Substitutions in an antibody Fv against a Salinibacterium SRPBCC domain-containing protein

Target: MAAKETYDIVVDWEYPVPRERVYHAWVDPETVTEWFAPPGFTITQCELESSVGGPWHIEYEDPNGRAYAERGERRKADAPGEVSFTLTQVDGTFVGPETLVEVVLQETGETTQMRFEQSGFPSPALRDITEEGWRECFAKLGEVLSR

Starting heavy chain (HC) and light chain (LC), each numbered sequentially: VH: EVQLQESGPSLVKPSQTLSLTCSVTGDSSNFYIWSWIRKFPGNKLEYMGYIYFRNKTGYHPSLKSRISITRDTSKNQYYLQLNSVTTEDTATYYCASDDLVVWGAGTTVTVSS VL: DIVLTQSPATLSVTPGDSVSLSCRASQSIGDNLHWYQQKSHESPRLLIKYASTLESGIPSRFSGSGSGTDFTLSINSVETEDFGMYFCQQQNIKLATFGGGTKLEIK

Backbone model:
Amino acid sequence: MAAKETYDIVVDWEYPVPRERVYHAWVDPETVTEWFAPPGFTITQCELESSVGGPWHIEYEDPNGRAYAERGERRKADAPGEVSFTLTQVDGTFVGPETLVEVVLQETGETTQMRFEQSGFPSPALRDITEEGWRECFAKLGEVLSR
Amino acid sequence: EVQLQESGPSLVKPSQTLSLTCSVTGDSSNFYIWSWIRKFPGNKLEYMGYIYFRNKTGYHPSLKSRISITRDTSKNQYYLQLNSVTTEDTATYYCASDDLVVWGAGTTVTVSS
Amino acid sequence: DIVLTQSPATLSVTPGDSVSLSCRASQSIGDNLHWYQQKSHESPRLLIKYASTLESGIPSRFSGSGSGTDFTLSINSVETEDFGMYFCQQQNIKLATFGGGTKLEIK
Repeated sequence: MAAKETYDIVVDWEYPVPRERVYHAWVDPETVTEWFAPPGFTITQCELESSVGGPWHIEYEDPNGRAYAERGERRKADAPGEVSFTLTQVDGTFVGPETLVEVVLQETGETTQMRFEQSGFPSPALRDITEEGWRECFAKLGEVLSR
Repeated sequence: EVQLQESGPSLVKPSQTLSLTCSVTGDSSNFYIWSWIRKFPGNKLEYMGYIYFRNKTGYHPSLKSRISITRDTSKNQYYLQLNSVTTEDTATYYCASDDLVVWGAGTTVTVSS
Repeated sequence: DIVLTQSPATLSVTPGDSVSLSCRASQSIGDNLHWYQQKSHESPRLLIKYASTLESGIPSRFSGSGSGTDFTLSINSVETEDFGMYFCQQQNIKLATFGGGTKLEIK
């Protein structure tokens, strides 16, 4: 049995807030709209079902008005420590690979350590470009959490 | 089972715009990044730039003022435009997929008067 | 702006010889170094990815080693089909760069 080679994102990030606040930012639609797209992008629709197995769907636009979408299903929602969901990027009729996002939050003192993993990329170039986008979003999340 | 084919003029005059097309056939559903590379006389390779399926581009700094890479997903085609060419742009031009794994056959472009 | 320097520029060998081709990076790139073969009138062909990982379908006589700044492509018992150009390539800064190439030719 030969498995197709896949590539993964692994990012560790730290936020100086309790993990309940970080967890909320991953599951609350109003908070998600503030950070879940790179700088300069505007989220135009955000539908997040709360239950495991529930669909989620986010639409956003770049500064030139080009529309993008991401969608998937929730796989884990273990407050305040874990959230997991599938993620597929969409651009018009083109459908990106289905990936799995896994987020683990651990609290040390007044600080939250976030381990972000996203698995299932078919190429390292796509993995690297996608990781760059996430790091921009994680910086935005830090700003949101500082308020 | 994906194939890439470059097409365009074989001769371009200095100061004109070079326009090339990469046509993609076969199953391209697992490919998300498309690149242009050129090989100069003397066997030097230069990575010119890429386009990501969500329209992000990246260009070689020396080309940034005169290069454009675009796409038409309905035709499964990717385009290179290089403005204000000189004889130093004479090269064989290739398109290639993610991580430069699948390459087109190449098209030779001569820039001369 | 990472510069990859390949040596030697030309390597003349007899089929059956074992050879090593060198690629040196101007700064550390970890293992983000890839090797390509280009024969006359063909497009480049990926041989080795990430310094040492053999691409599917490439003969096992090819191998790669190194990390950081110094990398080697080895060909054990050169065959007549192996003559041509060899390029190293990196993507650690998002835009690929290539070495100047090594021509492997028959003595």

All structures and binding effects described here come from computation, not from experiment.

1. The first candidate changes F to V at HC position 31 and K to R at LC position 49. It ranks lower than the starting design, which remains the incumbent. HC F31 only grazes target F94, while LC K49, a framework residue, forms a salt bridge with target E5. Arginine keeps the charge but differs in reach and shape. The candidate has no reliable pose, so neither substitution can be singled out.

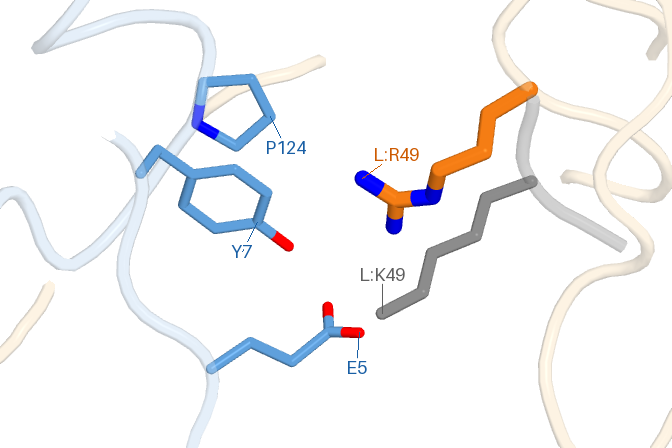
K to R at LC position 49 near target E5, Y7 and P124, with the old side chain gray, the new one orange and the target blue. Here and below, any dashes link polar atoms that lie close in one sampled model; a bond that most other predictions lack is treated as absent in the text.

2. N to D at HC position 30 is paired with R to S at HC position 54. The pair is predicted to bind far more weakly and is dropped. HC N30 lies at the edge of the interface, whereas HC R54, in CDR-H2, forms a salt bridge with target E70, hydrogen bonds to Y60 and the Y68 backbone, and packs against Y60, Y68 and Q89. Serine has neither that reach nor that charge, making it the likelier cause, although no dependable pose confirms this.

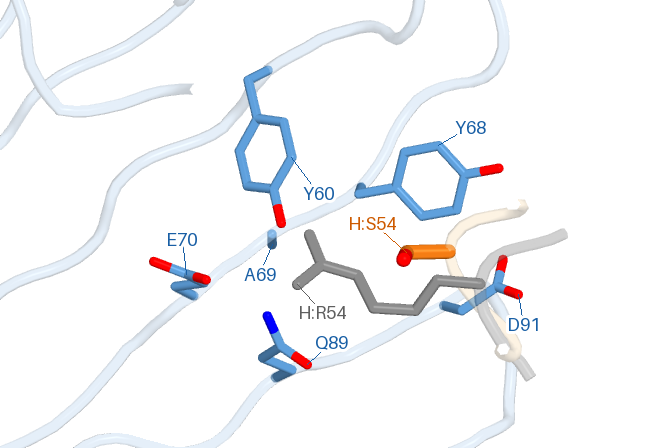
R to S at HC position 54, with target Y60, Y68, E70 and Q89.

3. Two CDR-H2 substitutions come together: Y to F at HC position 50 and Y to S at HC position 52. This candidate is superior by the score and becomes the incumbent. HC F50 rests on target I129 just as the tyrosine did. HC S52 only brushes I129, giving up a hydrogen bond to target Q89 and packing on L126. HC F53 now reaches L126 and leaves D91, while HC R54 loses its packing on Y60 and HC D98 its hydrogen bond to S123. The smaller residue may let the loop settle differently, but the contacts do not clearly explain the gain.

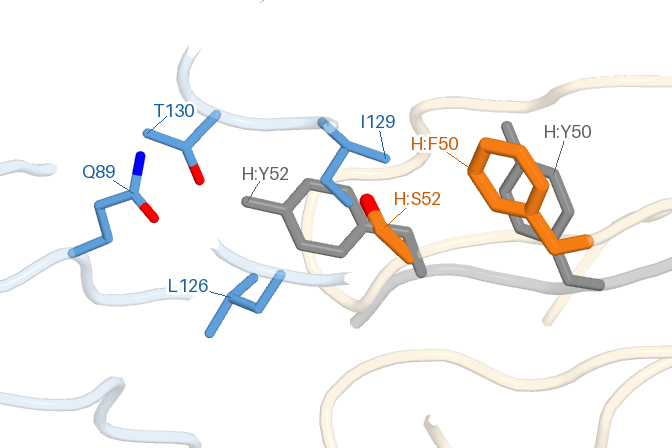
Y to F at HC position 50 and Y to S at HC position 52, with target Q89, L126 and I129.

4. I to V at LC position 93, in CDR-L3, leaves the ranking essentially level, and the incumbent stays. The isoleucine skims target D128, and the shorter valine makes no consistent contact. HC F53 also loses its packing on target L126. The extra methyl group appears to matter little here.

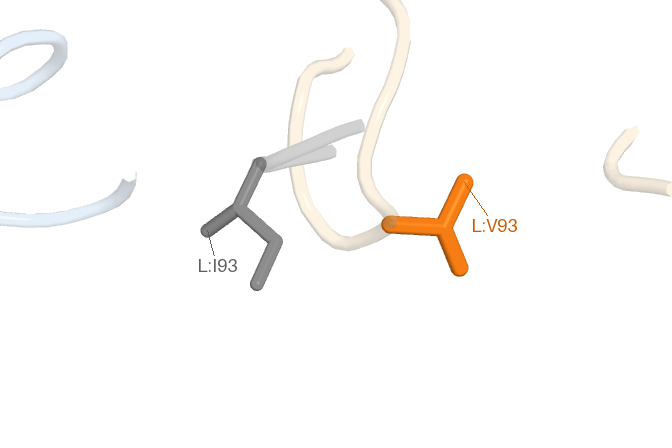
I to V at LC position 93, with the old binder overlaid on the new pose and no target residue near enough to draw.

5. In CDR-H1, S to M at HC position 28 accompanies Y to N at HC position 32. The combination is computed to be strongly unfavorable and is not kept. HC S28 has only a glancing contact with target F94, but HC Y32 lies against target F94, G96, P97, P122 and L126. A small polar amide is a poor match for that largely nonpolar patch. This is the probable cause, though the pose is uncertain and the methionine may contribute.

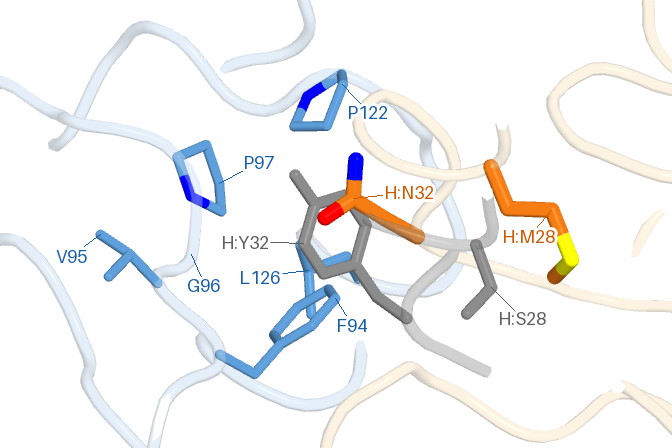
S to M at HC position 28 and Y to N at HC position 32, with target F94, G96, P97, P122 and L126.

6. With F to A at HC position 31 and R to W at HC position 54, the design ranks lower, so the incumbent holds. HC A31 grazes target F94 as the phenylalanine did. HC W54 packs against target Y60, Y68, E70 and Q89, but the salt bridge to E70 and the hydrogen bond to Y60 are gone. Elsewhere, LC Y50 gains packing on target P124, and HC R71 no longer sits near the like charge of target R66. Bulk seems not to replace arginine's polar interactions, although the alanine may share responsibility.

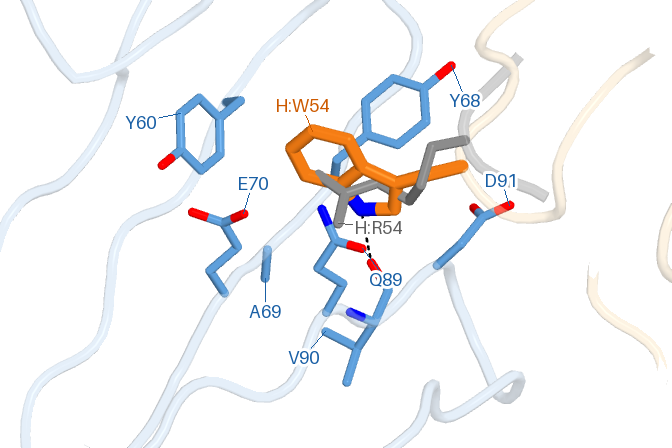
R to W at HC position 54, with target Y60, Y68, E70 and Q89.

7. This candidate carries F to I at HC position 31 and N to D at LC position 92. It is predicted to bind more tightly and takes over as the incumbent. HC I31 remains in marginal contact with target F94, and LC position 92 has no persistent target contact before or after. The contacts do not account for the improvement, and its source could be either substitution.

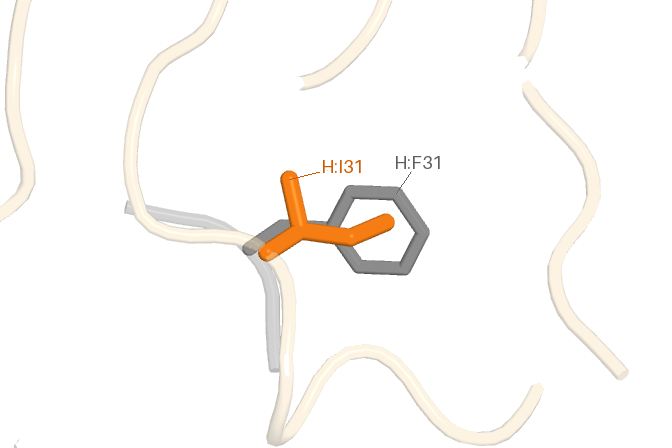
F to I at HC position 31, with no target residue close enough to be shown.

8. Y to F at HC position 32, made alone, is computed to be favorable and is carried forward. The ring keeps its packing on target G96, P97, P122 and L126, though it no longer packs on F94. Tyrosine had no hydrogen bond to the target here. Removing its hydroxyl plausibly avoids holding an unpaired polar group against a nonpolar surface.

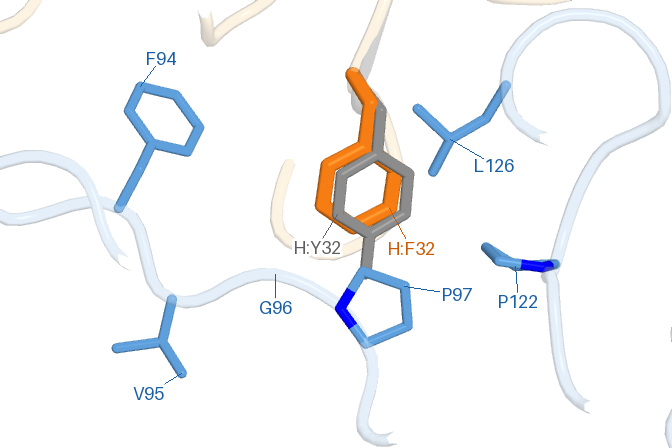
Y to F at HC position 32, with target F94, G96, P97, P122 and L126.

9. F to L at HC position 32 ranks far lower, and the phenylalanine stays. No trustworthy pose shows what becomes of the packing on target G96, P97, P122 and L126. Leucine is also hydrophobic, so that property alone is not enough. The results with tyrosine, phenylalanine, asparagine and leucine suggest a need for a flat aromatic face, which can lie against glycine and proline as a branched chain cannot.

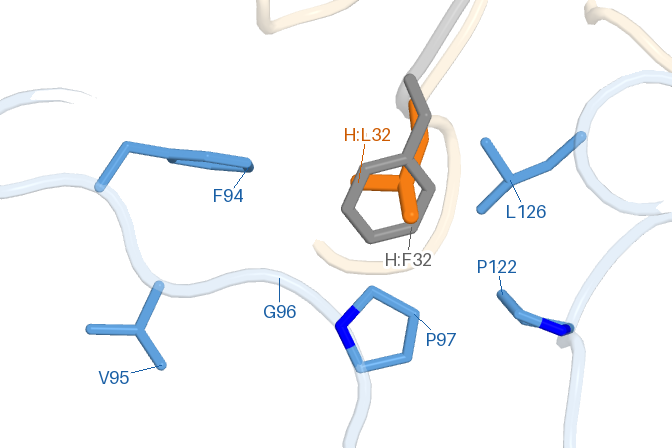
F to L at HC position 32, with target G96, P97, P122 and L126.

10. S to A at HC position 52 is combined with Y to L at LC position 50. The result is far inferior by the score and is set aside. HC A52 brushes target I129 as serine did. In CDR-L2, LC Y50 packs on target P124, whereas the leucine leaves that proline and only skims E5. HC R54 also shifts toward target F41 and the D91 backbone, losing Q89 and its hydrogen bond to the Y68 backbone. HC F53 regains target D91, and HC D98 loses its packing on S123. Losing the ring on P124 may unsettle the whole pose, but an effect of alanine on CDR-H2 is also possible.

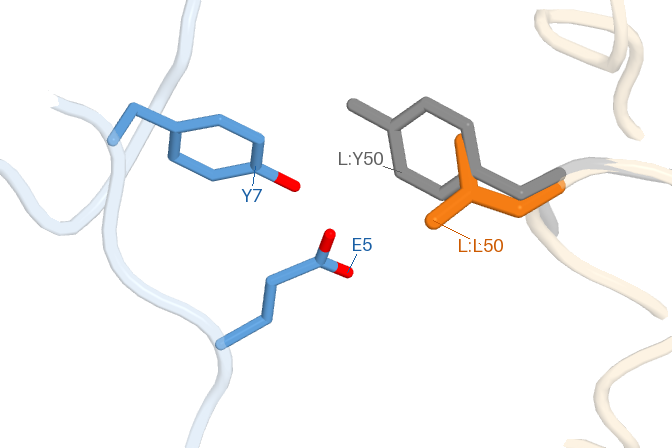
Y to L at LC position 50, with target E5 and Y7 and the old binder overlaid on the new pose.

11. F to D at HC position 50 comes with F to Y at HC position 53. Predicted binding is much weaker, and the incumbent is unchanged. HC F50 covers target I129, and HC F53 nestles among target Q89, F94, G96 and L126. Aspartate would bring a charge against a hydrophobic side chain, and the added hydroxyl could crowd the neighboring site. With the pose unresolved, both explanations remain inferences.

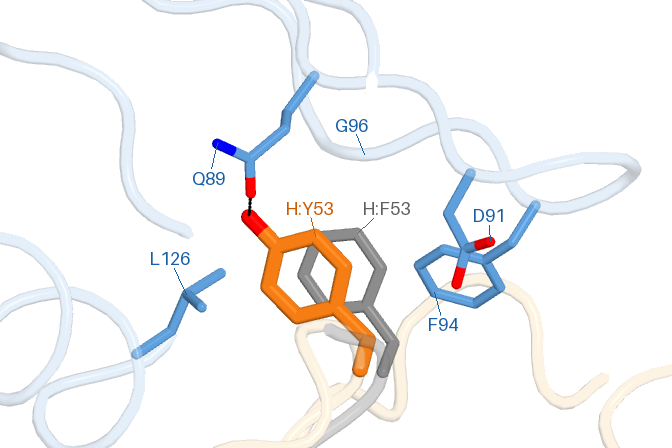
F to Y at HC position 53, with target Q89, F94, G96 and L126.

12. I to V at HC position 33 and D to G at HC position 99 together rank much lower and are discarded. HC I33 packs on target A125, L126 and I129. HC D99, in CDR-H3, packs on target P124 and A125 and hydrogen bonds to the A125 backbone, at the start of a helix where a carboxylate is well suited to accept from free amide groups. Both substitutions remove atoms facing this helix, and glycine may also loosen the loop. No convincing pose emerges to separate their effects.

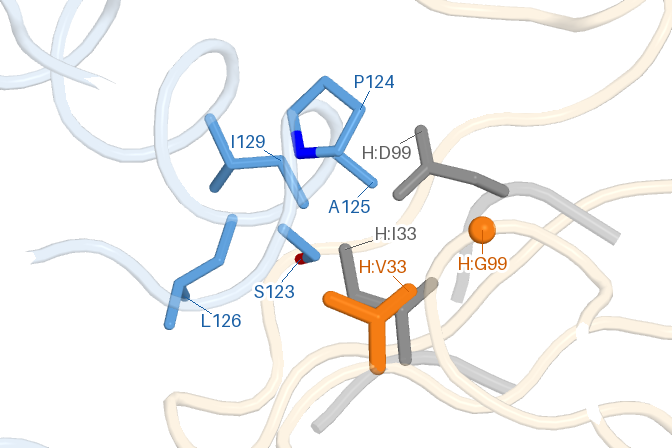
I to V at HC position 33 and D to G at HC position 99, with target P124, A125, L126 and I129.

13. The substitutions are K to S at HC position 56 and D to E at HC position 99. They are computed to be highly unfavorable, leaving the incumbent in place. HC K56 packs on target I129 and forms a salt bridge with E132, while serine keeps only a faint touch on I129. HC E99 retains the hydrogen bond to the target A125 backbone, but packs on S123 and P124 instead of P124 and A125, and HC D98 loses its packing on S123. The missing salt bridge is a likely cost, and the longer acid may add to it.

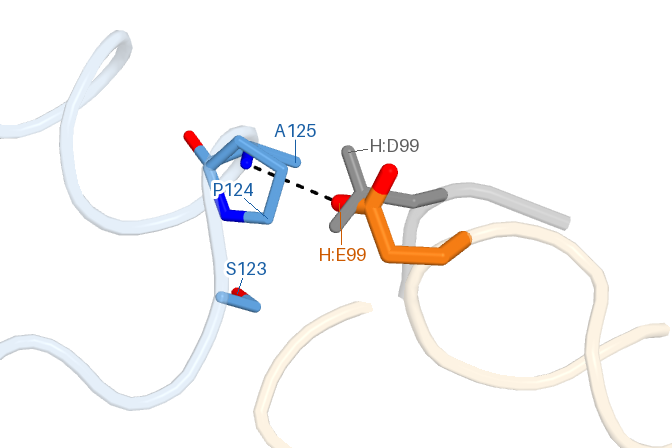
D to E at HC position 99, with target S123, P124 and A125.

14. R to L at HC position 54 is joined by D to G at HC position 98. This candidate is predicted to bind far more weakly and is not adopted. Leucine cannot reproduce arginine's salt bridge to target E70 or its hydrogen bond to Y60. Glycine removes the side chain with which HC D98 meets target S123, where it packs and hydrogen bonds. Either loss could matter, and the pose is too uncertain to tell.

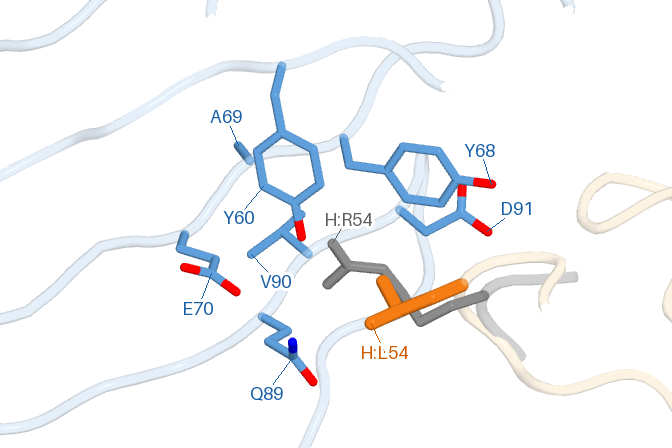
R to L at HC position 54, with target Y60, Y68, E70 and Q89.

The best design is candidate 8, which ranks far higher than the start and has a confidently predicted interface. On the HC it carries F to I at position 31, Y to F at positions 32 and 50, and Y to S at position 52. On the LC it carries N to D at position 92.

Final sequences: VH: EVQLQESGPSLVKPSQTLSLTCSVTGDSSNIFIWSWIRKFPGNKLEYMGFISFRNKTGYHPSLKSRISITRDTSKNQYYLQLNSVTTEDTATYYCASDDLVVWGAGTTVTVSS VL: DIVLTQSPATLSVTPGDSVSLSCRASQSIGDNLHWYQQKSHESPRLLIKYASTLESGIPSRFSGSGSGTDFTLSINSVETEDFGMYFCQQQDIKLATFGGGTKLEIK

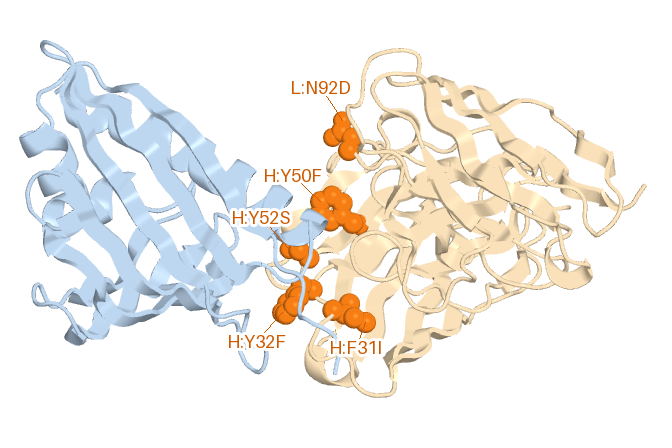
The whole final complex, with the target pale blue, the binder pale orange and the side chains that differ from the start as orange spheres.

The predictions favor a nonpolar center framed by specific polar contacts. The clearest preference is at HC position 32, where phenylalanine against target G96, P97, P122 and L126 beats both tyrosine and leucine. HC I33, F50 and F53 extend this hydrophobic cover over target A125, L126, I129 and F94, and LC Y50 sets a ring on P124. A small residue at HC position 52, serine in the best design, is compatible with this arrangement.

Around that center, the predictions favor HC R54 for target E70 and Y60, HC K56 for E132, and HC D98 and D99 for S123 and the A125 backbone. LC K49 and HC R71 add salt bridges to target E5 and D91. Candidates that remove these long basic side chains, put a charge against target I129, trim the aromatic contacts at HC position 32 or LC position 50, or replace the CDR-H3 aspartates all rank lower. Those changes are best avoided, though outside HC position 32 the evidence comes from paired substitutions and is less certain for any single residue.